How can a small protein grip a helical surface where aromatic and aliphatic side chains alternate with tiny alanine and glycine residues, with charged groups close by? That is the problem posed by this site on a DUF2218 domain-containing protein from Rhizobiaceae.

Target sequence: MYKHIAEAFVAVAHAQRVTENICARVQDFCQSTVSVDPDRLLDFGDGRVIIRPVDEGLLVHVSAEHLVIFYGIRALLEGSLIKYLPRAEGAIEWLPADRAPFRAINRHVADDGAGKAKCP

Starting minibinder, 66 residues: MVLYDDGEMLVTIDDDANMTVTDKSEDGKEFMKLQLEGVKDELSIKDLKKLAKIIAKIIKHFEAHN

Computed backbone of the complex, before any changes:
Amino acid sequence: MYKHIAEAFVAVAHAQRVTENICARVQDFCQSTVSVDPDRLLDFGDGRVIIRPVDEGLLVHVSAEHLVIFYGIRALLEGSLIKYLPRAEGAIEWLPADRAPFRAINRHVADDGAGKAKCP
Amino acid sequence: MVLYDDGEMLVTIDDDANMTVTDKSEDGKEFMKLQLEGVKDELSIKDLKKLAKIIAKIIKHFEAHN
Repeated sequence: MYKHIAEAFVAVAHAQRVTENICARVQDFCQSTVSVDPDRLLDFGDGRVIIRPVDEGLLVHVSAEHLVIFYGIRALLEGSLIKYLPRAEGAIEWLPADRAPFRAINRHVADDGAGKAKCP
Repeated sequence: MVLYDDGEMLVTIDDDANMTVTDKSEDGKEFMKLQLEGVKDELSIKDLKKLAKIIAKIIKHFEAHN
């Protein structure tokens, strides 16, 4: 199991289209990709990314075996997303997370009143 | 502090653990800024340089396939 785990919410318009675009942009770095609707799973071998498009943007989960790979994957995602961010000040805010995807980040988003956007 | 410099791309880290990637050939255009606060002390200088090299490769990939 991967030791280093972080999650982020990235506010973007057209989250489903952006997800498809960033997956295409980063696929050359991946060993494989899998779609488990609504999620996109990107496997890097020593790390993994899960992307969940929601109405307000993207929920992103990154896990990796080593810190260098962990920050490498985070940098890859930030680079792939930079052209969809409205301003440079909107750097991605990464939060420590658990192995259960989107538990910590969903609590944060739900407290802001966005809980109705989730499935039951 | 300079972590990586190949004459085209410069990667530095500041005292606040901000890693910045800039283009040396285009008026110092910033490609990326990565915040490592909270975990910087867990990464050796060697690890930071390895990470900087990986990030430079990523940026060059996007420039070549953009």

Nothing here is measured in an experiment; structures and binding effects alike are computed. Each candidate is built on, and compared with, the best design so far, called the current lead. Substitutions are always in the binder.

What happens when Leu51 to Ile is paired with Phe62 to Tyr? Both lie in the binder's helix, where Leu51 rests on target Tyr71 and Phe62 meets target Arg25, Leu76, Gly79 and Ser80.

Prediction: The candidate ranks far worse, and no reliable bound arrangement emerges. Burying a new hydroxyl may be costly, or isoleucine's branching near the backbone may fit poorly; the two effects cannot be separated.

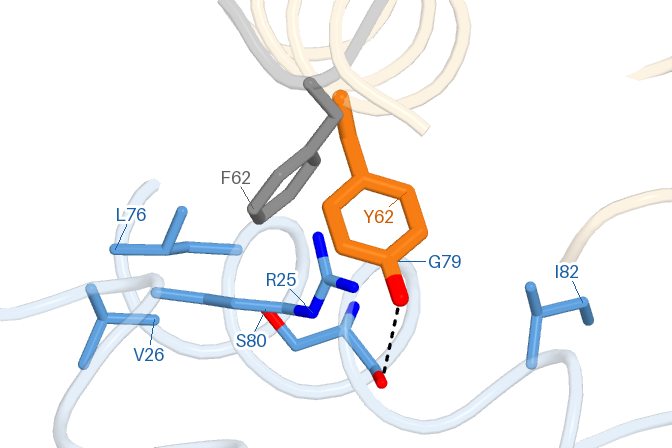
Phe62 to Tyr, with the old side chain gray, the new one orange, and target residues including Arg25, Leu76, Gly79 and Ser80 blue. Each close-up shows one of several predicted models, with close polar atoms joined by dashes; the text goes by what most predictions agree on, which may be fewer bonds.

What if Leu34 to Lys, in the fourth strand, accompanies Leu36 to Gln in the following loop? Both leucines lie against target Tyr71.

Prediction: Predicted binding is greatly reduced, and the binder cannot be placed with confidence. Charged and polar groups probably make poor replacements for the hydrocarbon around that ring.

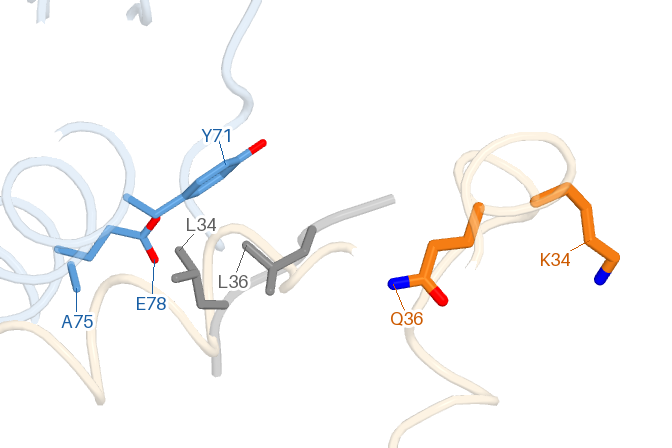
Leu34 to Lys and Leu36 to Gln, overlaid on the earlier pose beside target Tyr71, Ala75 and Glu78.

How does Leu34 to Ile fare alone? It exchanges a strand contact with target Tyr71 for that residue's isomer.

Prediction: Predicted affinity rises, making this the current lead. Ile34 only grazes target Tyr71 and Ala75, so the contacts do not explain the gain. Isoleucine's preference for strands may steady the binder.

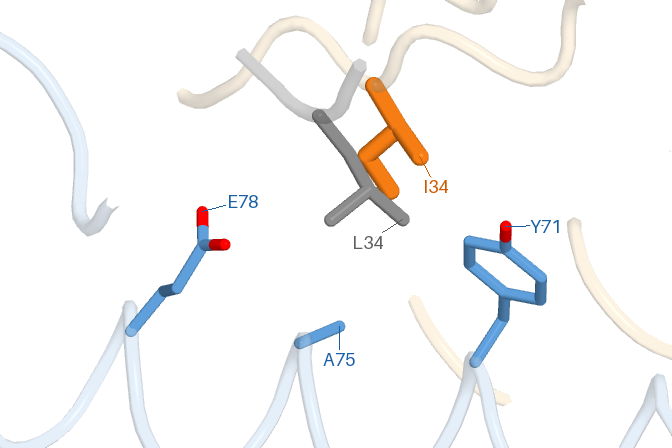
Leu34 to Ile beside target Tyr71, Ala75 and Glu78.

What follows from Met32 to Ala with Phe62 to Trp? Met32, in the fourth strand, covers target Ala75, while Phe62 sits against target Arg25, Leu76, Gly79 and Ser80.

Prediction: The pair is computed to be strongly unfavorable. Trp62 keeps those neighbors, adds target Phe29 and hydrogen-bonds to the backbone of Arg25, and binder His61 gains a hydrogen bond to target Asp28. Ala32, however, has no lasting contact. That loss, or strain from the larger ring, may outweigh the additions.

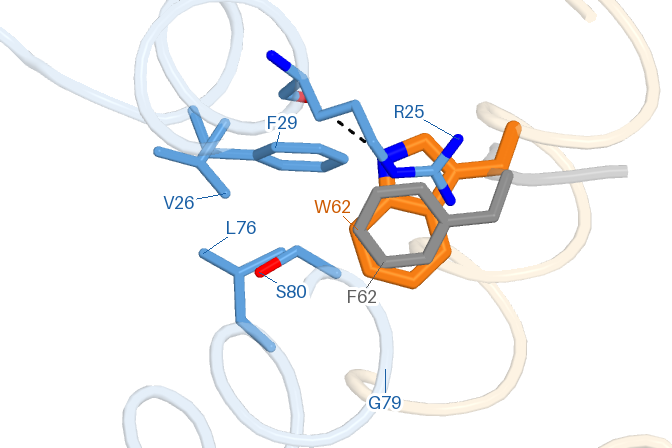
Phe62 to Trp among target residues including Arg25, Phe29 and Leu76.

What about Val39 to Ala with Leu51 to Met? Loop residue Val39 touches target Leu67 and Tyr71, and Leu51 also meets Tyr71.

Prediction: The modelled interface deteriorates sharply. Ala39 retains both partners, Met51 reaches target Val68 as well as Tyr71, and binder Ile34 settles against Tyr71. Farther along, binder Ile58 loses target Phe29 and binder His61 loses target Asp28, suggesting that local repacking shifts the helix.

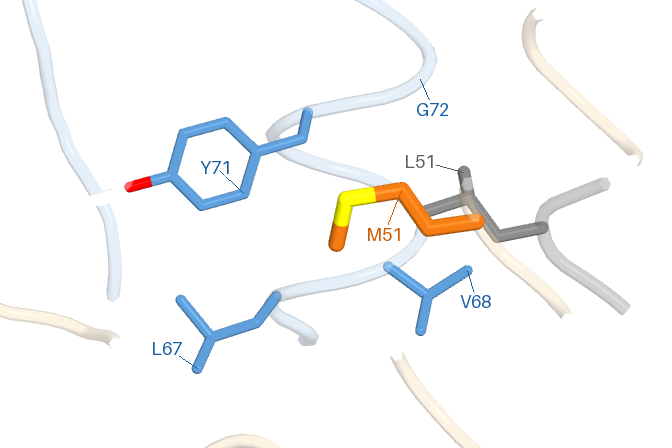
Leu51 to Met near target Leu67, Val68, Tyr71 and Gly72.

How does the strand respond to Met32 to Pro, at its contact with target Ala75?

Prediction: This candidate ranks much worse, with no dependable pose. Proline lacks a backbone amide hydrogen and restricts the chain, so it may distort the strand while also removing methionine's packing.

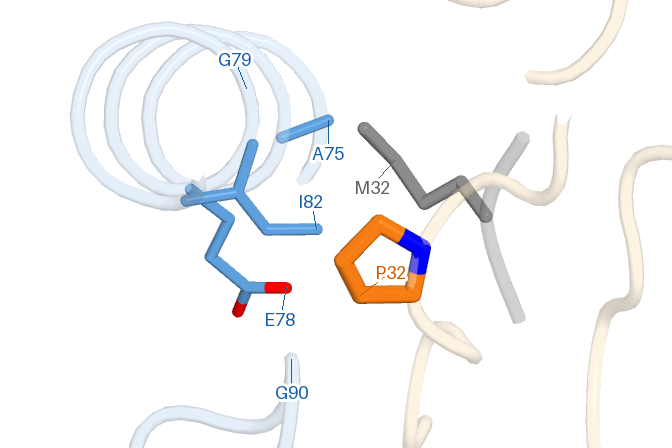
Met32 to Pro near target residues including Ala75, Glu78 and Gly79.

And what does Met32 to Trp do at the same spot over target Ala75?

Prediction: Predicted affinity falls steeply, although Trp32 touches target Glu78 and Gly79 in addition to Ala75. Taken with the alanine and proline candidates, this suggests that the position suits a flexible side chain with reach but modest bulk.

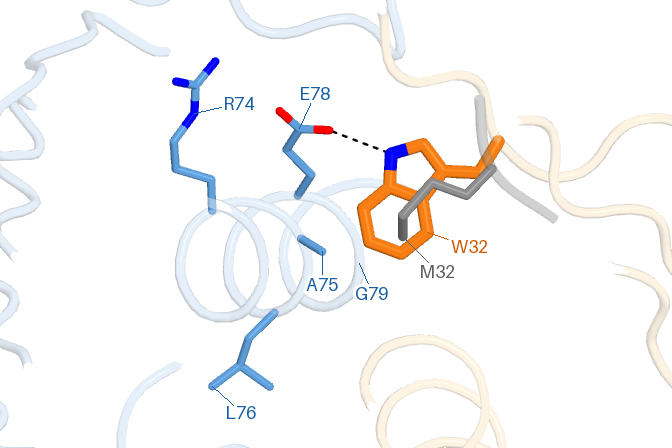
Met32 to Trp beside target residues including Ala75, Glu78 and Gly79.

What comes of Asp16 to Lys with Ile55 to Leu? Asp16 is in a loop with no regular target contact, and Ile55 meets target Ala75 from the helix.

Prediction: Predicted binding is improved, and both substitutions enter the current lead. Lys16 remains without a partner and Leu55 only brushes Ala75, which binder Ile58 now contacts. Leucine's greater liking for helices or the altered charge could be responsible, but neither is tested alone.

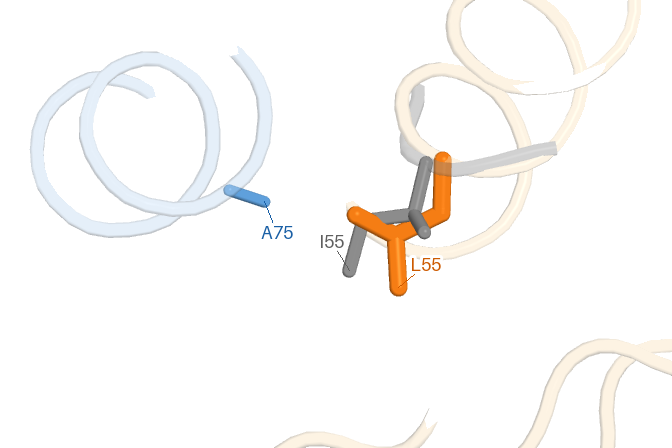
Ile55 to Leu beside target Ala75.

What is the effect of Glu42 to Trp, where the binder's loop leans on target Leu67?

Prediction: The substitution is computed to be highly unfavorable. Trp42 still meets Leu67, so the contacts offer no explanation. The loop may accommodate a bulky ring poorly.

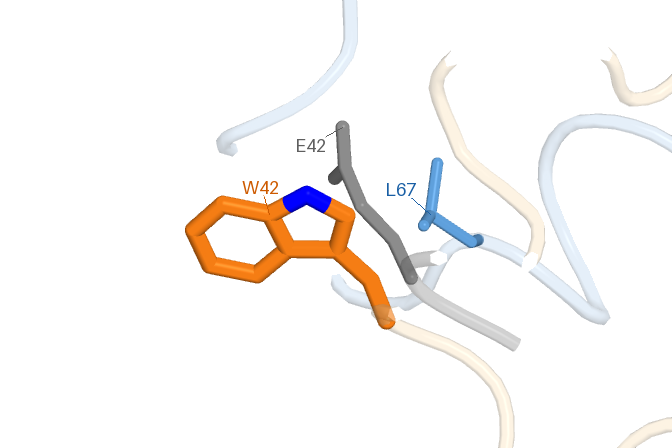
Glu42 to Trp beside target Leu67.

How do Val39 to Trp and Leu43 to Arg fare together? Both original loop residues touch target Leu67, and Val39 also touches target Tyr71.

Prediction: The candidate ranks far worse and has no convincing placement on the target. Crowding at position 39, a charge against a nonpolar patch at 43, or both could be the cause.

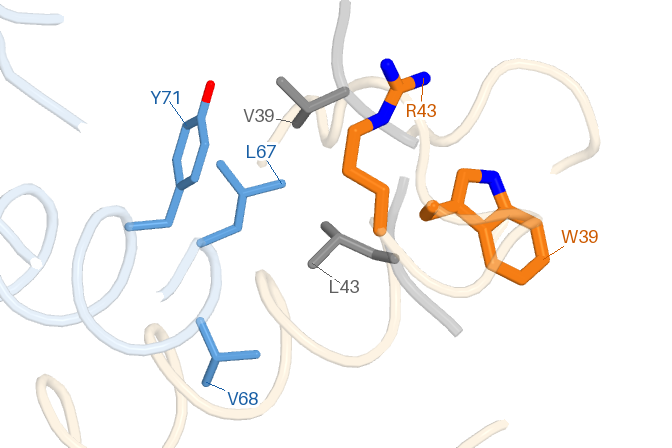
Val39 to Trp and Leu43 to Arg, overlaid on the earlier pose beside target Leu67, Val68 and Tyr71.

What if Glu42 to Gly removes a loop side chain that rests on target Leu67?

Prediction: Predicted binding is reduced. Gly42 scarcely reaches Leu67 and may loosen the loop. Since tryptophan also loses ground here, glutamate's moderate size or its charge probably matters.

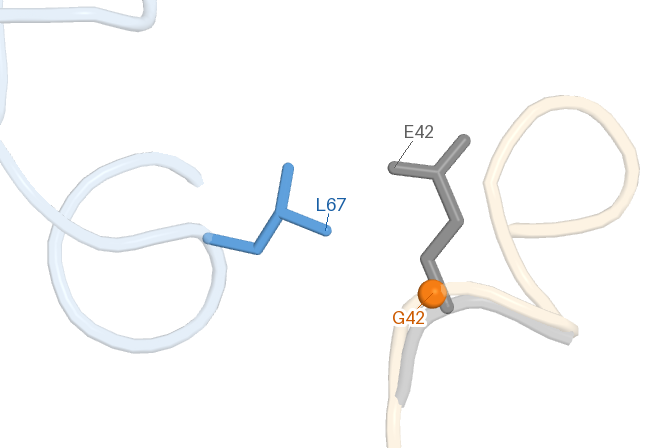
Glu42 to Gly beside target Leu67.

Does Gly38 to Ala make a difference, at a loop position with no persistent target contact?

Prediction: It ranks better and becomes part of the current lead. Ala38 has no persistent contact either, so the benefit is presumably indirect. Alanine allows fewer backbone shapes than glycine and may help hold binder Leu36 and Val39 in place.

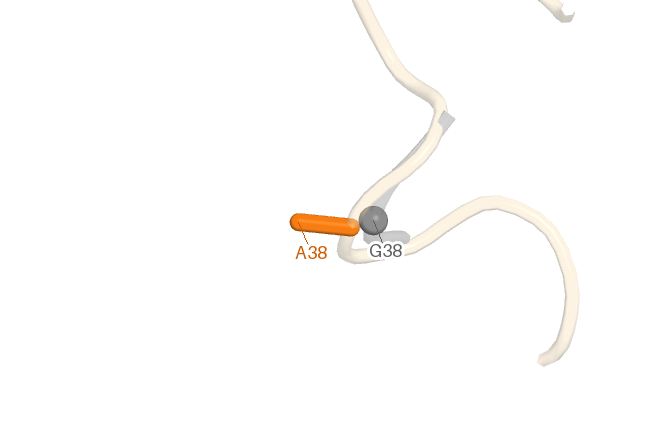
Gly38 to Ala, with no target residue near enough to be drawn.

What results from Lys24 to Glu with His65 to Asn? Loop residue Lys24 has no steady partner on the target, while His65, near the helix end, lightly touches target Asp28.

Prediction: Predicted binding is essentially unchanged, and neither substitution is kept. Neither new residue holds a target contact, suggesting that the light touch on Asp28 contributes little.

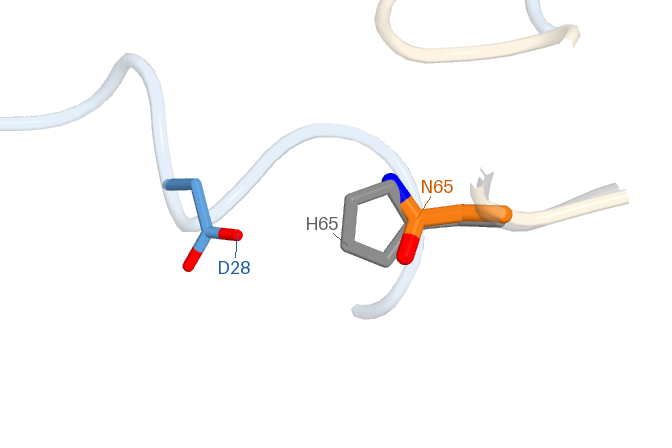
His65 to Asn near target Asp28.

How about Ile45 to Glu, at a helix position that does not consistently meet the target?

Prediction: The candidate ranks about the same, so the current lead stands. Glu45 also forms no regular contact, which probably explains why a charge is tolerated.

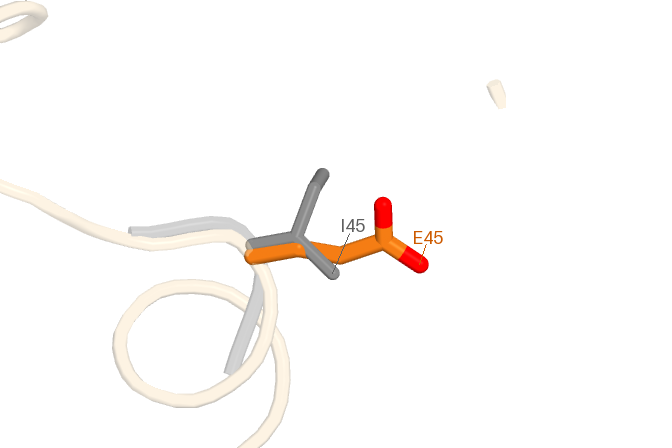
Ile45 to Glu, with no target residue close enough to show.

What does Leu36 to His do where the loop lies against target Tyr71?

Prediction: The modelled interface deteriorates markedly. His36 still contacts Tyr71, but binder Lys57 loses its contact with target Phe29. A flat, polar ring may fit less well than leucine and alter how the binder sits, in line with the earlier pair containing glutamine here.

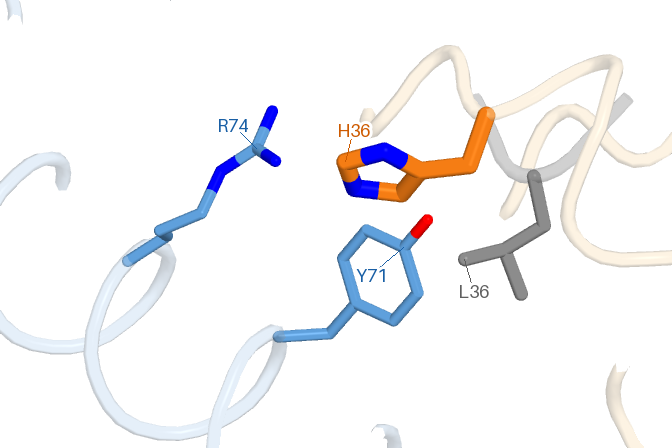
Leu36 to His beside target Tyr71 and Arg74.

What happens with Ile58 to Ser? This helix residue spans target Phe29, Ala75 and Leu76.

Prediction: Predicted affinity falls sharply, and the bound arrangement becomes uncertain. Small, polar serine probably cannot fill the nonpolar space between those residues.

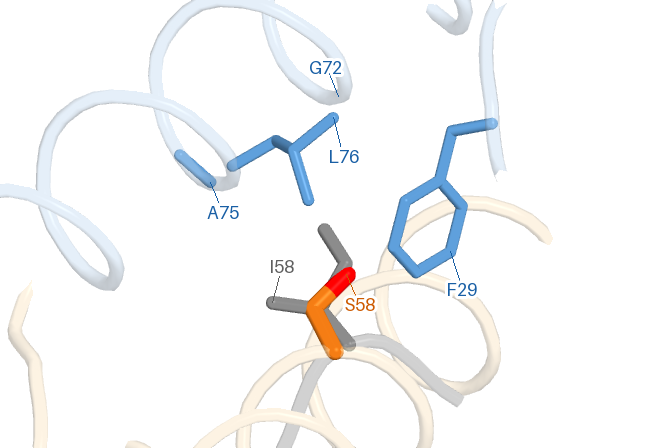
Ile58 to Ser among target Phe29, Gly72, Ala75 and Leu76.

The best design overall carries Asp16 to Lys, Leu34 to Ile, Gly38 to Ala and Ile55 to Leu. It ranks far better than the start, and its interface is predicted with confidence.

Final sequence: MVLYDDGEMLVTIDDKANMTVTDKSEDGKEFMKIQLEAVKDELSIKDLKKLAKILAKIIKHFEAHN

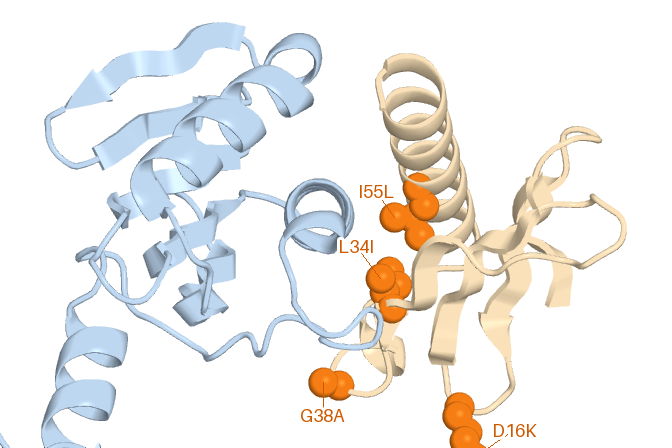
The final complex, with the target pale blue, the binder pale orange and side chains that differ from the start as orange spheres.

The predictions favor closely fitted, mostly nonpolar packing. Around target Leu67 and Tyr71, they favor medium aliphatic side chains at binder Leu36, Val39, Leu43 and Leu51, although only position 36 is tested alone. Binder Glu42 is preferred to glycine or tryptophan, and binder Asp47 and Lys50 rest on target Val68.

Over target Ala75, flexible Met32 is preferred, with hydrophobic Ile58 bridging to target Phe29 and Leu76. Binder Lys57 and His61 also meet Phe29, and His61 hydrogen-bonds to the backbone of target Arg25. Binder Phe62 supplies a ring over target Gly79, though its alternatives appear only in pairs.

Beside these contacts, the predictions favor modest substitutions that plausibly suit the local backbone, such as Ile34 in the strand and Ala38 in the loop. They disfavor proline at position 32, polar replacements for nonpolar contacts, and tryptophan at the interface positions tried, even when it touches more of the target.